# Nanobody substitutions against Paenarthrobacter ribosome modulation factor

The starting design was a 124-residue nanobody that sat with its CDR2 and CDR3 loops against a largely helical face of ribosome modulation factor from Paenarthrobacter.

Target sequence: MSPTLSNAEILRCQQEGYNAYLEGKQPRACPYKLGTPEGEAMGDAWFRGYAASKTDRAKANKASEQTGSQ

Starting design: QVQLQESGGGLVQAGDSLRLSCAASGRTSSIYNVGWFRQAPGKEREFVAGIILELGYTHYADFVKGRFTISRDNVKNTVYLQMNSLKPEDTAVYYCAATTRMTFSLRPERYNYWGQGTQVTVSS

Co-folded model of the target and the binder:
């Protein structure tokens, strides 16, 4: 049985996860439950957004290294 | 693609501990989640524990009740299942599985790669 979430729903879940990292929330804050195809698909999207947010933060920290101070 | 190799299974007595290993090789950058499943004779394969590799975030089936711990060694591309306080009902073939999905799934068909399985037998 295949999950049938729309692309819009997937993107919304990704944005929720992305924002959760920015807000300082931990991975356990994911609201989507295991055990159904839909909950696991939403959780997958959420964690992808969360991880992407973490990666973006790491990239931003590297970009700020360009200062010339000693 | 990705190859998974399990090790560490065997025959032990109730109350003993055992550590299973799952070594990943190949294009390991394509997997995000590693889980352990088990299958006892006459039963369906069931989720035991999983870890989201990038986040270090873990999830356990309810029957684990703190007895098992999943962990990873990022340098060796290896995931471990430390099994303590083993019971006869833990007797099963244990499988390591990996998925390109970020989150855990209780459904074996959501996992893209599987090891061959390692037998764990717990005698009373």
């Amino acid at each position: 049985m295949s999950p049938t979430l729309s692309n819009a729903e997937i993107l919304r879940c990704q944005q929720e996860g992305y924002n959760a990292y920015l807000e300082g929330k931990q991975p356990r804050a994911c609201p989507y439950k295991l055990g159904t195809p839909e909950g696991e698909a939403m959780g997958d999207a959420w964690f992808r957004g969360y991880a992407a947010s973490k990666t973006d933060r790491a990239k931003a920290n590297k970009a700020s290294e360009q200062t010339g101070s000693q | 693609q990705v190859q998974l190799q399990e090790s560490g299974g065997g025959l032990v007595q109730a109350g003993d501990s055992l550590r299973l290993s799952c070594a990943a090789s190949g294009r390991t950058s394509s997997i995000y989640n590693v889980g352990w499943f088990r299958q006892a004779p006459g039963k369906e394969r069931e989720f035991v524990a999983g870890i989201i590799l990038e986040l270090g975030y873990t999830h356990y089936a309810d029957f684990v009740k703190g007895r098992f711990t999943i962990s990873r060694d990022n340098v060796k591309n290896t995931v471990y299942l430390q099994m303590n306080s083993l019971k006869p009902e833990d007797t099963a073939v244990y499988y390591c599985a990996a998925t390109t999905r970020m989150t855990f799934s209780l459904r074996p068909e959501r996992y893209n790669y599987w090891g061959q399985g390692t037998q764990v037998t717990v005698s009373s």

Numbering runs sequentially along each chain, not by an antibody scheme. All structures and binding effects here, however plausible, were computed rather than measured.

Binder residues I52, L55, Y57 and M102 gathered around the target's F47. Binder F104 and L106 lay against the target's L34, while binder S105 hydrogen-bonded to the target's E40.

## I52V/S105R

The predicted verdict on I52V/S105R was a loss. Binder I52 in CDR2 had touched the target's F47, and S105 in CDR3 had bonded to its E40. Valine shortens the first side chain, and arginine greatly enlarges the second. The variant could not be placed reliably, so any benefit of a positive charge near the target's E40 remained unknown.

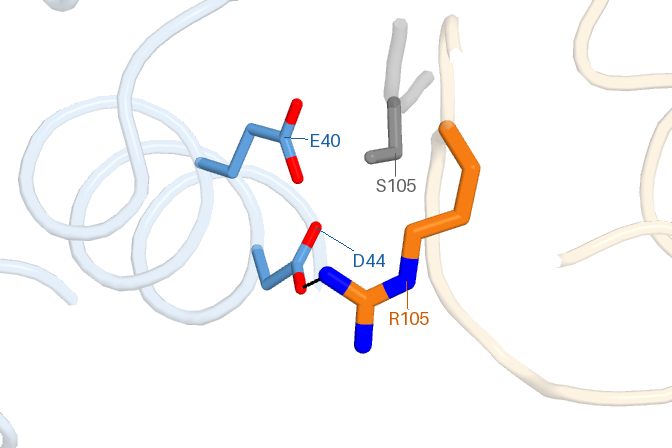
S105R near target E40 and D44, with the old side chain gray, the new one orange and target residues blue. These views use one predicted model apiece and draw its polar contacts as dashes; a bond that most other predictions lack is treated as absent in the text.

## E54K/Y57T

The E54K/Y57T variant was predicted to bind less strongly than the best design so far. In CDR2, binder E54 had hydrogen-bonded to the target's T55, and Y57 had covered its P27, R28 and F47. The pair reversed a charge and removed an aromatic ring. Either could have mattered, and no dependable pose emerged.

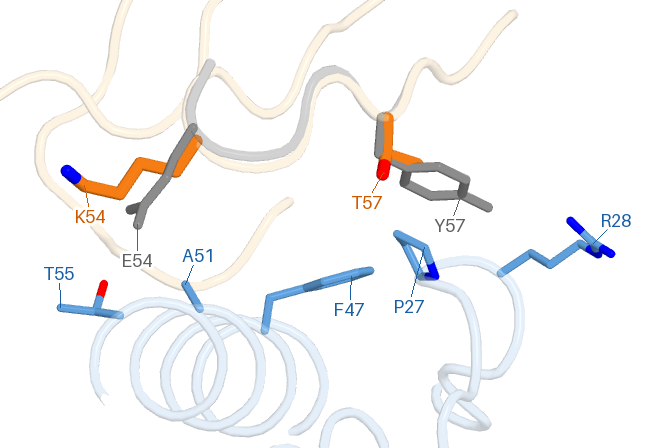
E54K/Y57T laid onto the earlier design's pose, near target P27, R28, F47, A51 and T55.

## F104I

With F104I, modelled binding held steady. Isoleucine at this CDR3 position rested against the target's L34 as phenylalanine had, suggesting that this hydrophobic contact did not need a ring. The substitution was not kept.

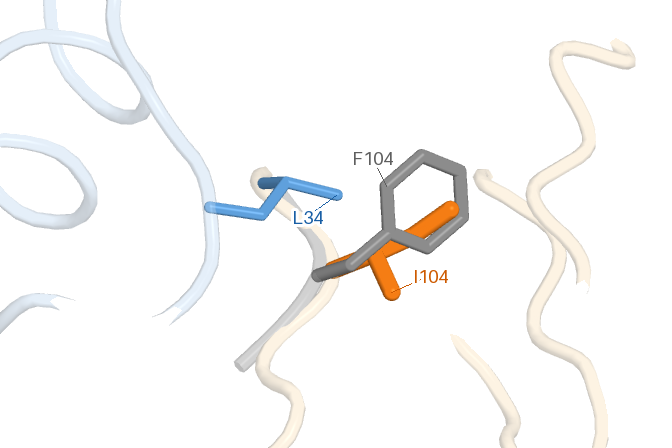
F104I beside target L34.

## L55M/Y57K

L55M/Y57K was likely a setback, going by the prediction. Binder L55 had nestled among the target's F47, Y50 and A51, with Y57 over the neighboring P27, R28 and F47. Two flexible side chains may have fitted this largely hydrophobic patch less well, but the variant's placement was too uncertain to tell.

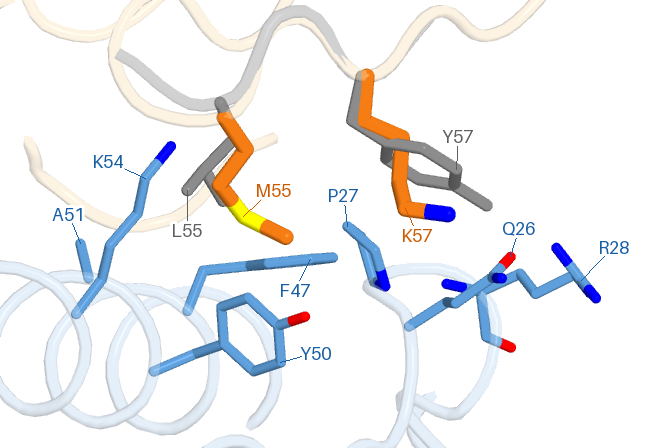
L55M/Y57K laid onto the earlier design's pose, near target P27, R28, F47, Y50 and A51.

## L55I/R107P

Computationally, L55I/R107P bound less favorably than the best design so far. Isoleucine moved the branch point of binder L55, which had met the target's F47, Y50 and A51. Proline constrained CDR3 and removed an arginine that had only grazed the target's P37 and E40. Without a trustworthy pose, the cause stayed open.

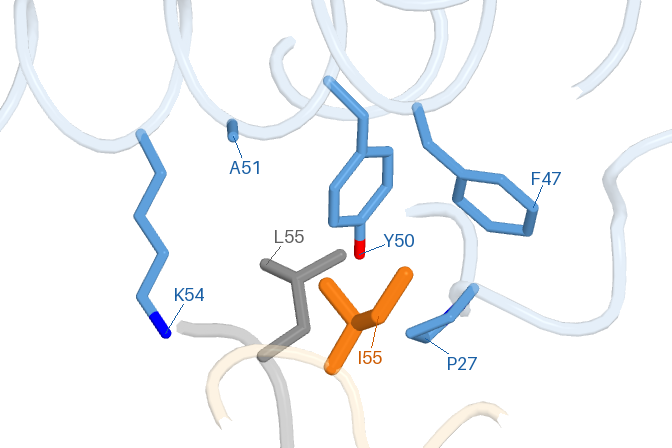
L55I near target P27, F47, Y50, A51 and K54.

## I52Q/E54V

In the I52Q/E54V variant, predicted recognition of the target was poorer. Binder I52, which had touched the target's F47, became polar, while E54 lost the carboxylate that could bond to the target's T55. Both were plausible costs, though no reliable pose supported either. The starting design remained the best so far.

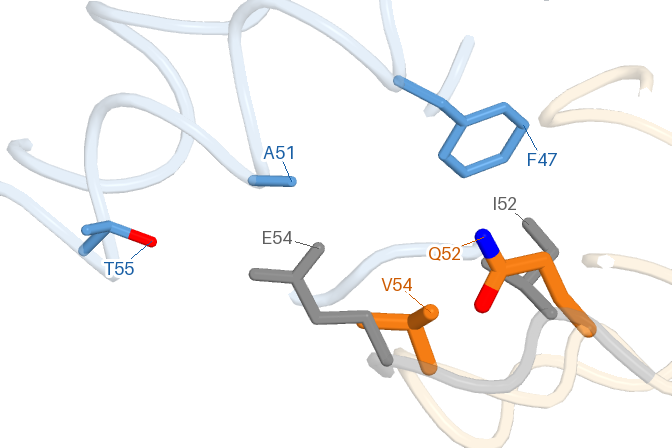
I52Q/E54V near target F47, A51 and T55.

## T100S

The computed verdict on T100S was neutral. This CDR3 position kept its backbone hydrogen bond to the target's R48, a contact that apparently did not need threonine's methyl group. The substitution was not kept.

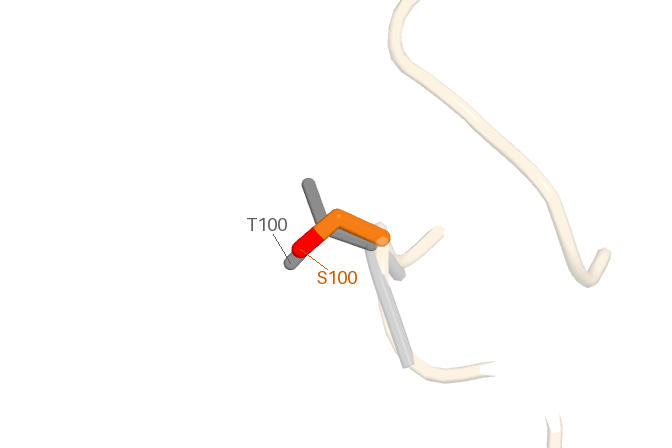
T100S, with no target residue close enough to be drawn.

## N33T/F104R

N33T/F104R was predicted to bind more strongly than the best design so far. Binder position 33, in CDR1, made no lasting contact before or after. R104 preserved phenylalanine's contact with the target's L34, reached its F47 and hydrogen-bonded to the backbone of its Y32. Arginine's long stem and polar tip seemed suited to this mixed surface, although its effect was not separated from that of N33T.

Other contacts shifted too. Binder E54 gained a backbone hydrogen bond with target K54, M102 reached target A51, and T103 bonded to target D44. Binder H59 left target L34, and the backbone bonds from T100 to target R48 and from M102 to target D44 disappeared. Both substitutions were carried forward.

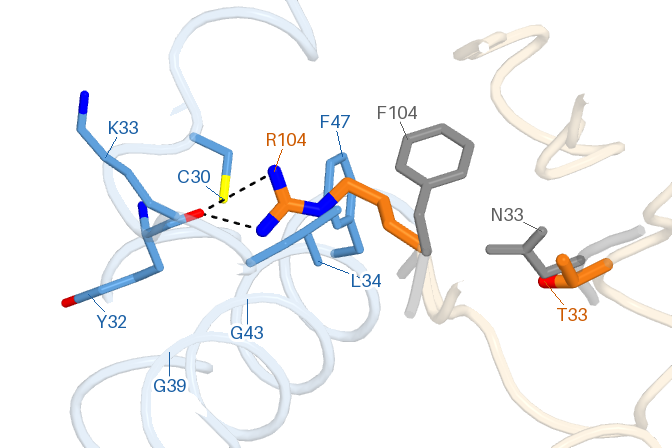
N33T/F104R near target Y32, K33, L34 and F47.

## T100S with N33T/F104R in place

With T100S on this background, modelled binding improved. Neither threonine nor serine now held a persistent contact with the target, so the contacts did not explain the gain. Its earlier neutral result suggested that the effect depended on the surrounding design. T100S was carried forward.

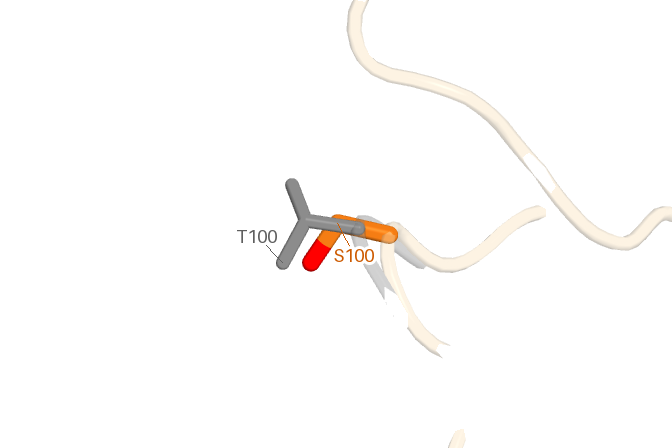
T100S on the N33T/F104R background, with no target residue close enough to be drawn.

## Y57K

Y57K alone was likely a major setback for predicted binding. Lysine still lay against the target's P27, R28 and F47, so having the same neighbors was not enough. A narrow, flexible chain probably covered them less well than tyrosine's ring, and a positive charge near the target's R28 may have added to the cost.

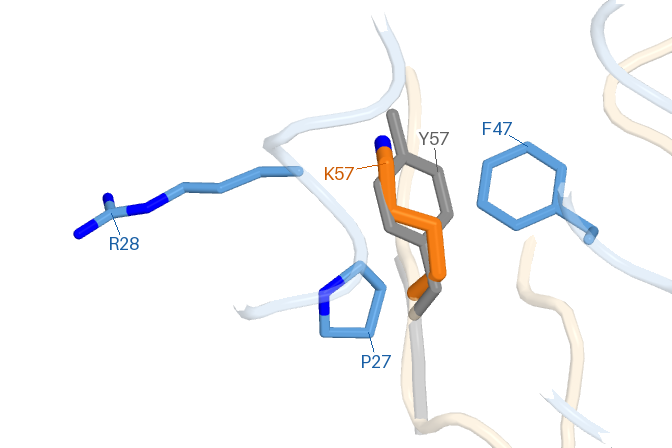
Y57K against target P27, R28 and F47.

## E54N/T103N

Computationally, E54N/T103N bound far less favorably than the best design so far. Binder N54 retained the backbone bond with target K54 but lacked glutamate's charge. N103 only brushed target D44, to which threonine had hydrogen-bonded. Binder M102 also lost target F47, and both the S105 hydrogen bond and an R110 salt bridge to target E40 vanished. This suggested a loosened CDR3, without establishing which substitution was responsible.

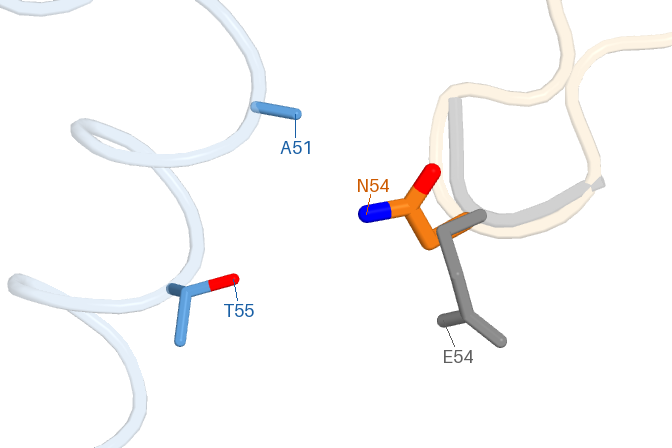
E54N near target A51 and T55.

## I52V/R104M

In the I52V/R104M variant, predicted recognition was much poorer, and no credible pose was found. Methionine could not supply arginine's side-chain hydrogen bond to the backbone of target Y32, and valine shortened binder position 52. Both original residues had touched target F47, so the pair may have weakened that contact from different sides.

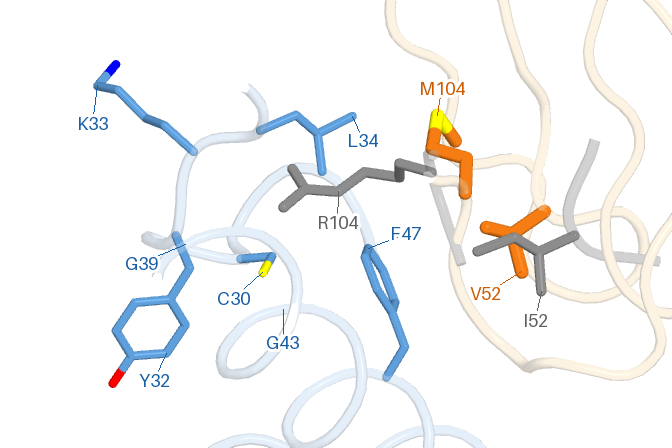
I52V/R104M near target Y32, L34 and F47.

## S105N

The predicted verdict on S105N was a large loss. Asparagine still hydrogen-bonded to the target's E40, but the salt bridge from binder R110 to that glutamate disappeared. A side chain larger than serine may have disturbed how CDR3 shared this acidic residue.

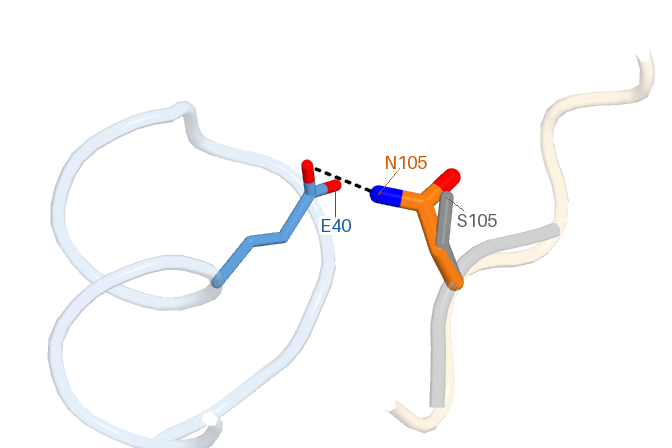
S105N beside target E40.

## Y32K/M102H

Y32K/M102H was predicted to bind far more strongly than the best design so far. Binder position 32, in CDR1, had no sustained target contact as either residue. H102 kept methionine's contacts with target F47 and A51 and added target R48, while binder E54 settled against target A51. A compact, polar ring may have suited this boundary between hydrophobic and charged residues, but an indirect contribution from Y32K could not be excluded. Both substitutions were carried forward.

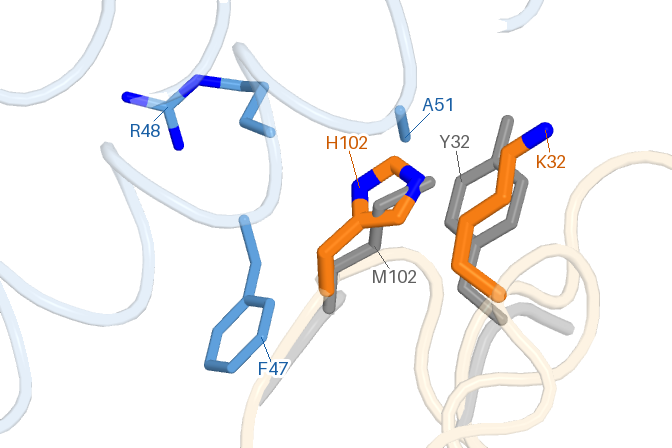
Y32K/M102H near target F47, R48 and A51.

## I52S/H102F

With I52S/H102F, modelled binding deteriorated sharply. Binder S52 no longer reached target F47, and F102 kept target F47 and A51 but lost R48. Binder E54 also left target A51, and a backbone hydrogen bond from binder T58 to target R28 was lost. Less hydrophobic cover at 52, a larger nonpolar ring at 102, or both could have been responsible.

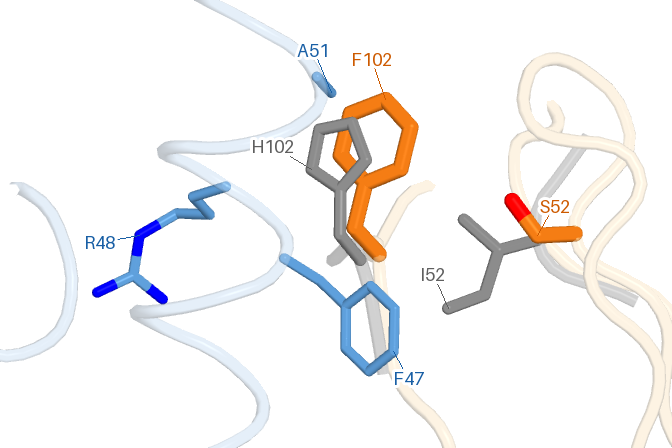
I52S/H102F near target F47, R48 and A51.

## T103R

T103R was likely a severe setback for predicted binding. Arginine turned threonine's hydrogen bond with target D44 into a salt bridge, and binder T58 gained a hydrogen bond to target R28. However, binder E54 lost target A51, H102 lost target R48, and S105 lost target E40. The charge suited the site, but the bulk probably displaced neighboring contacts.

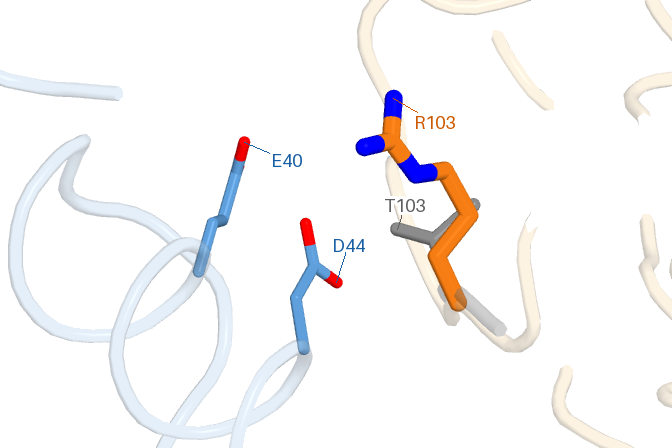
T103R near target E40 and D44.

## Y57E

Computationally, Y57E bound less favorably than the best design so far. Glutamate still touched target P27 and F47, but it hydrogen-bonded to the backbone of target R28 in place of tyrosine's close packing, and binder T58 lost its backbone bond to that residue. Since both glutamate and lysine fell short here, tyrosine's broad ring probably mattered more than either charge.

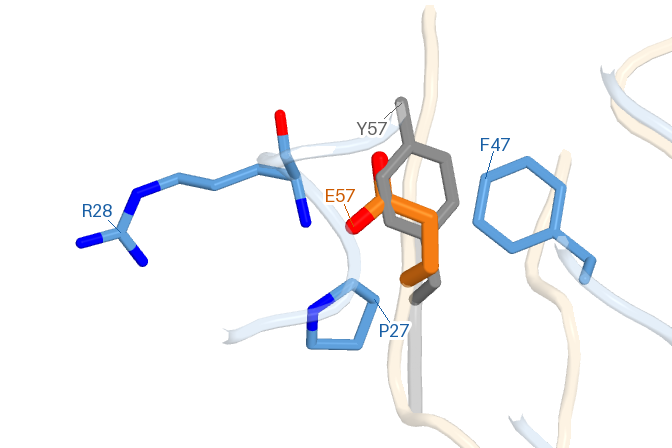
Y57E against target P27, R28 and F47.

## The resulting design

The best design overall carried Y32K/N33T/T100S/M102H/F104R. It was predicted to bind far better than the starting design, with a confidently modelled interface.

Final sequence: QVQLQESGGGLVQAGDSLRLSCAASGRTSSIKTVGWFRQAPGKEREFVAGIILELGYTHYADFVKGRFTISRDNVKNTVYLQMNSLKPEDTAVYYCAATSRHTRSLRPERYNYWGQGTQVTVSS

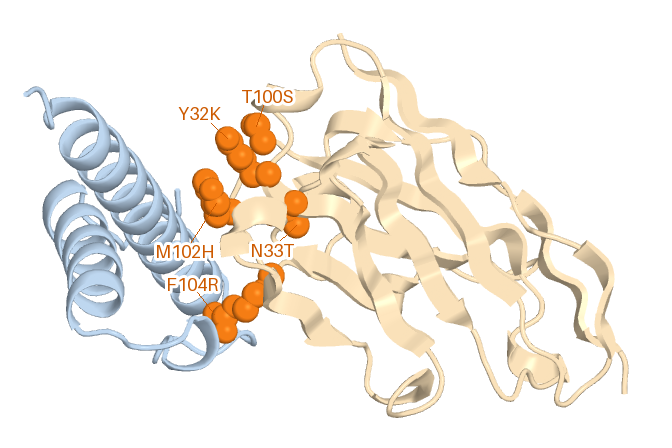
The whole final complex, with the target pale blue, the binder pale orange and side chains that differ from the start as orange spheres.

## What this target wants from a binder

The predictions favored close cover of the target's F47 and its neighbors by binder I52, L55, Y57, H102 and R104. Position 57 did best with its aromatic tyrosine. The evidence for branched hydrophobic residues at 52 and 55, and for glutamate at 54, came only from paired substitutions. A polar ring at 102 and a long hydrogen-bond donor at 104 were favored, though each arrived with a CDR1 substitution, K32 or T33. Serine at 100 helped in one background, without a lasting contact.

At the target's acidic E40 and D44, the predictions favored small hydroxyl side chains at binder 103 and 105. The final model drew its salt bridges from binder R107 and R110 instead, with L106 against the target's L34. The changes to avoid were charged replacements for Y57 and larger residues at 103 or 105, even where these kept a hydrogen bond or added a salt bridge.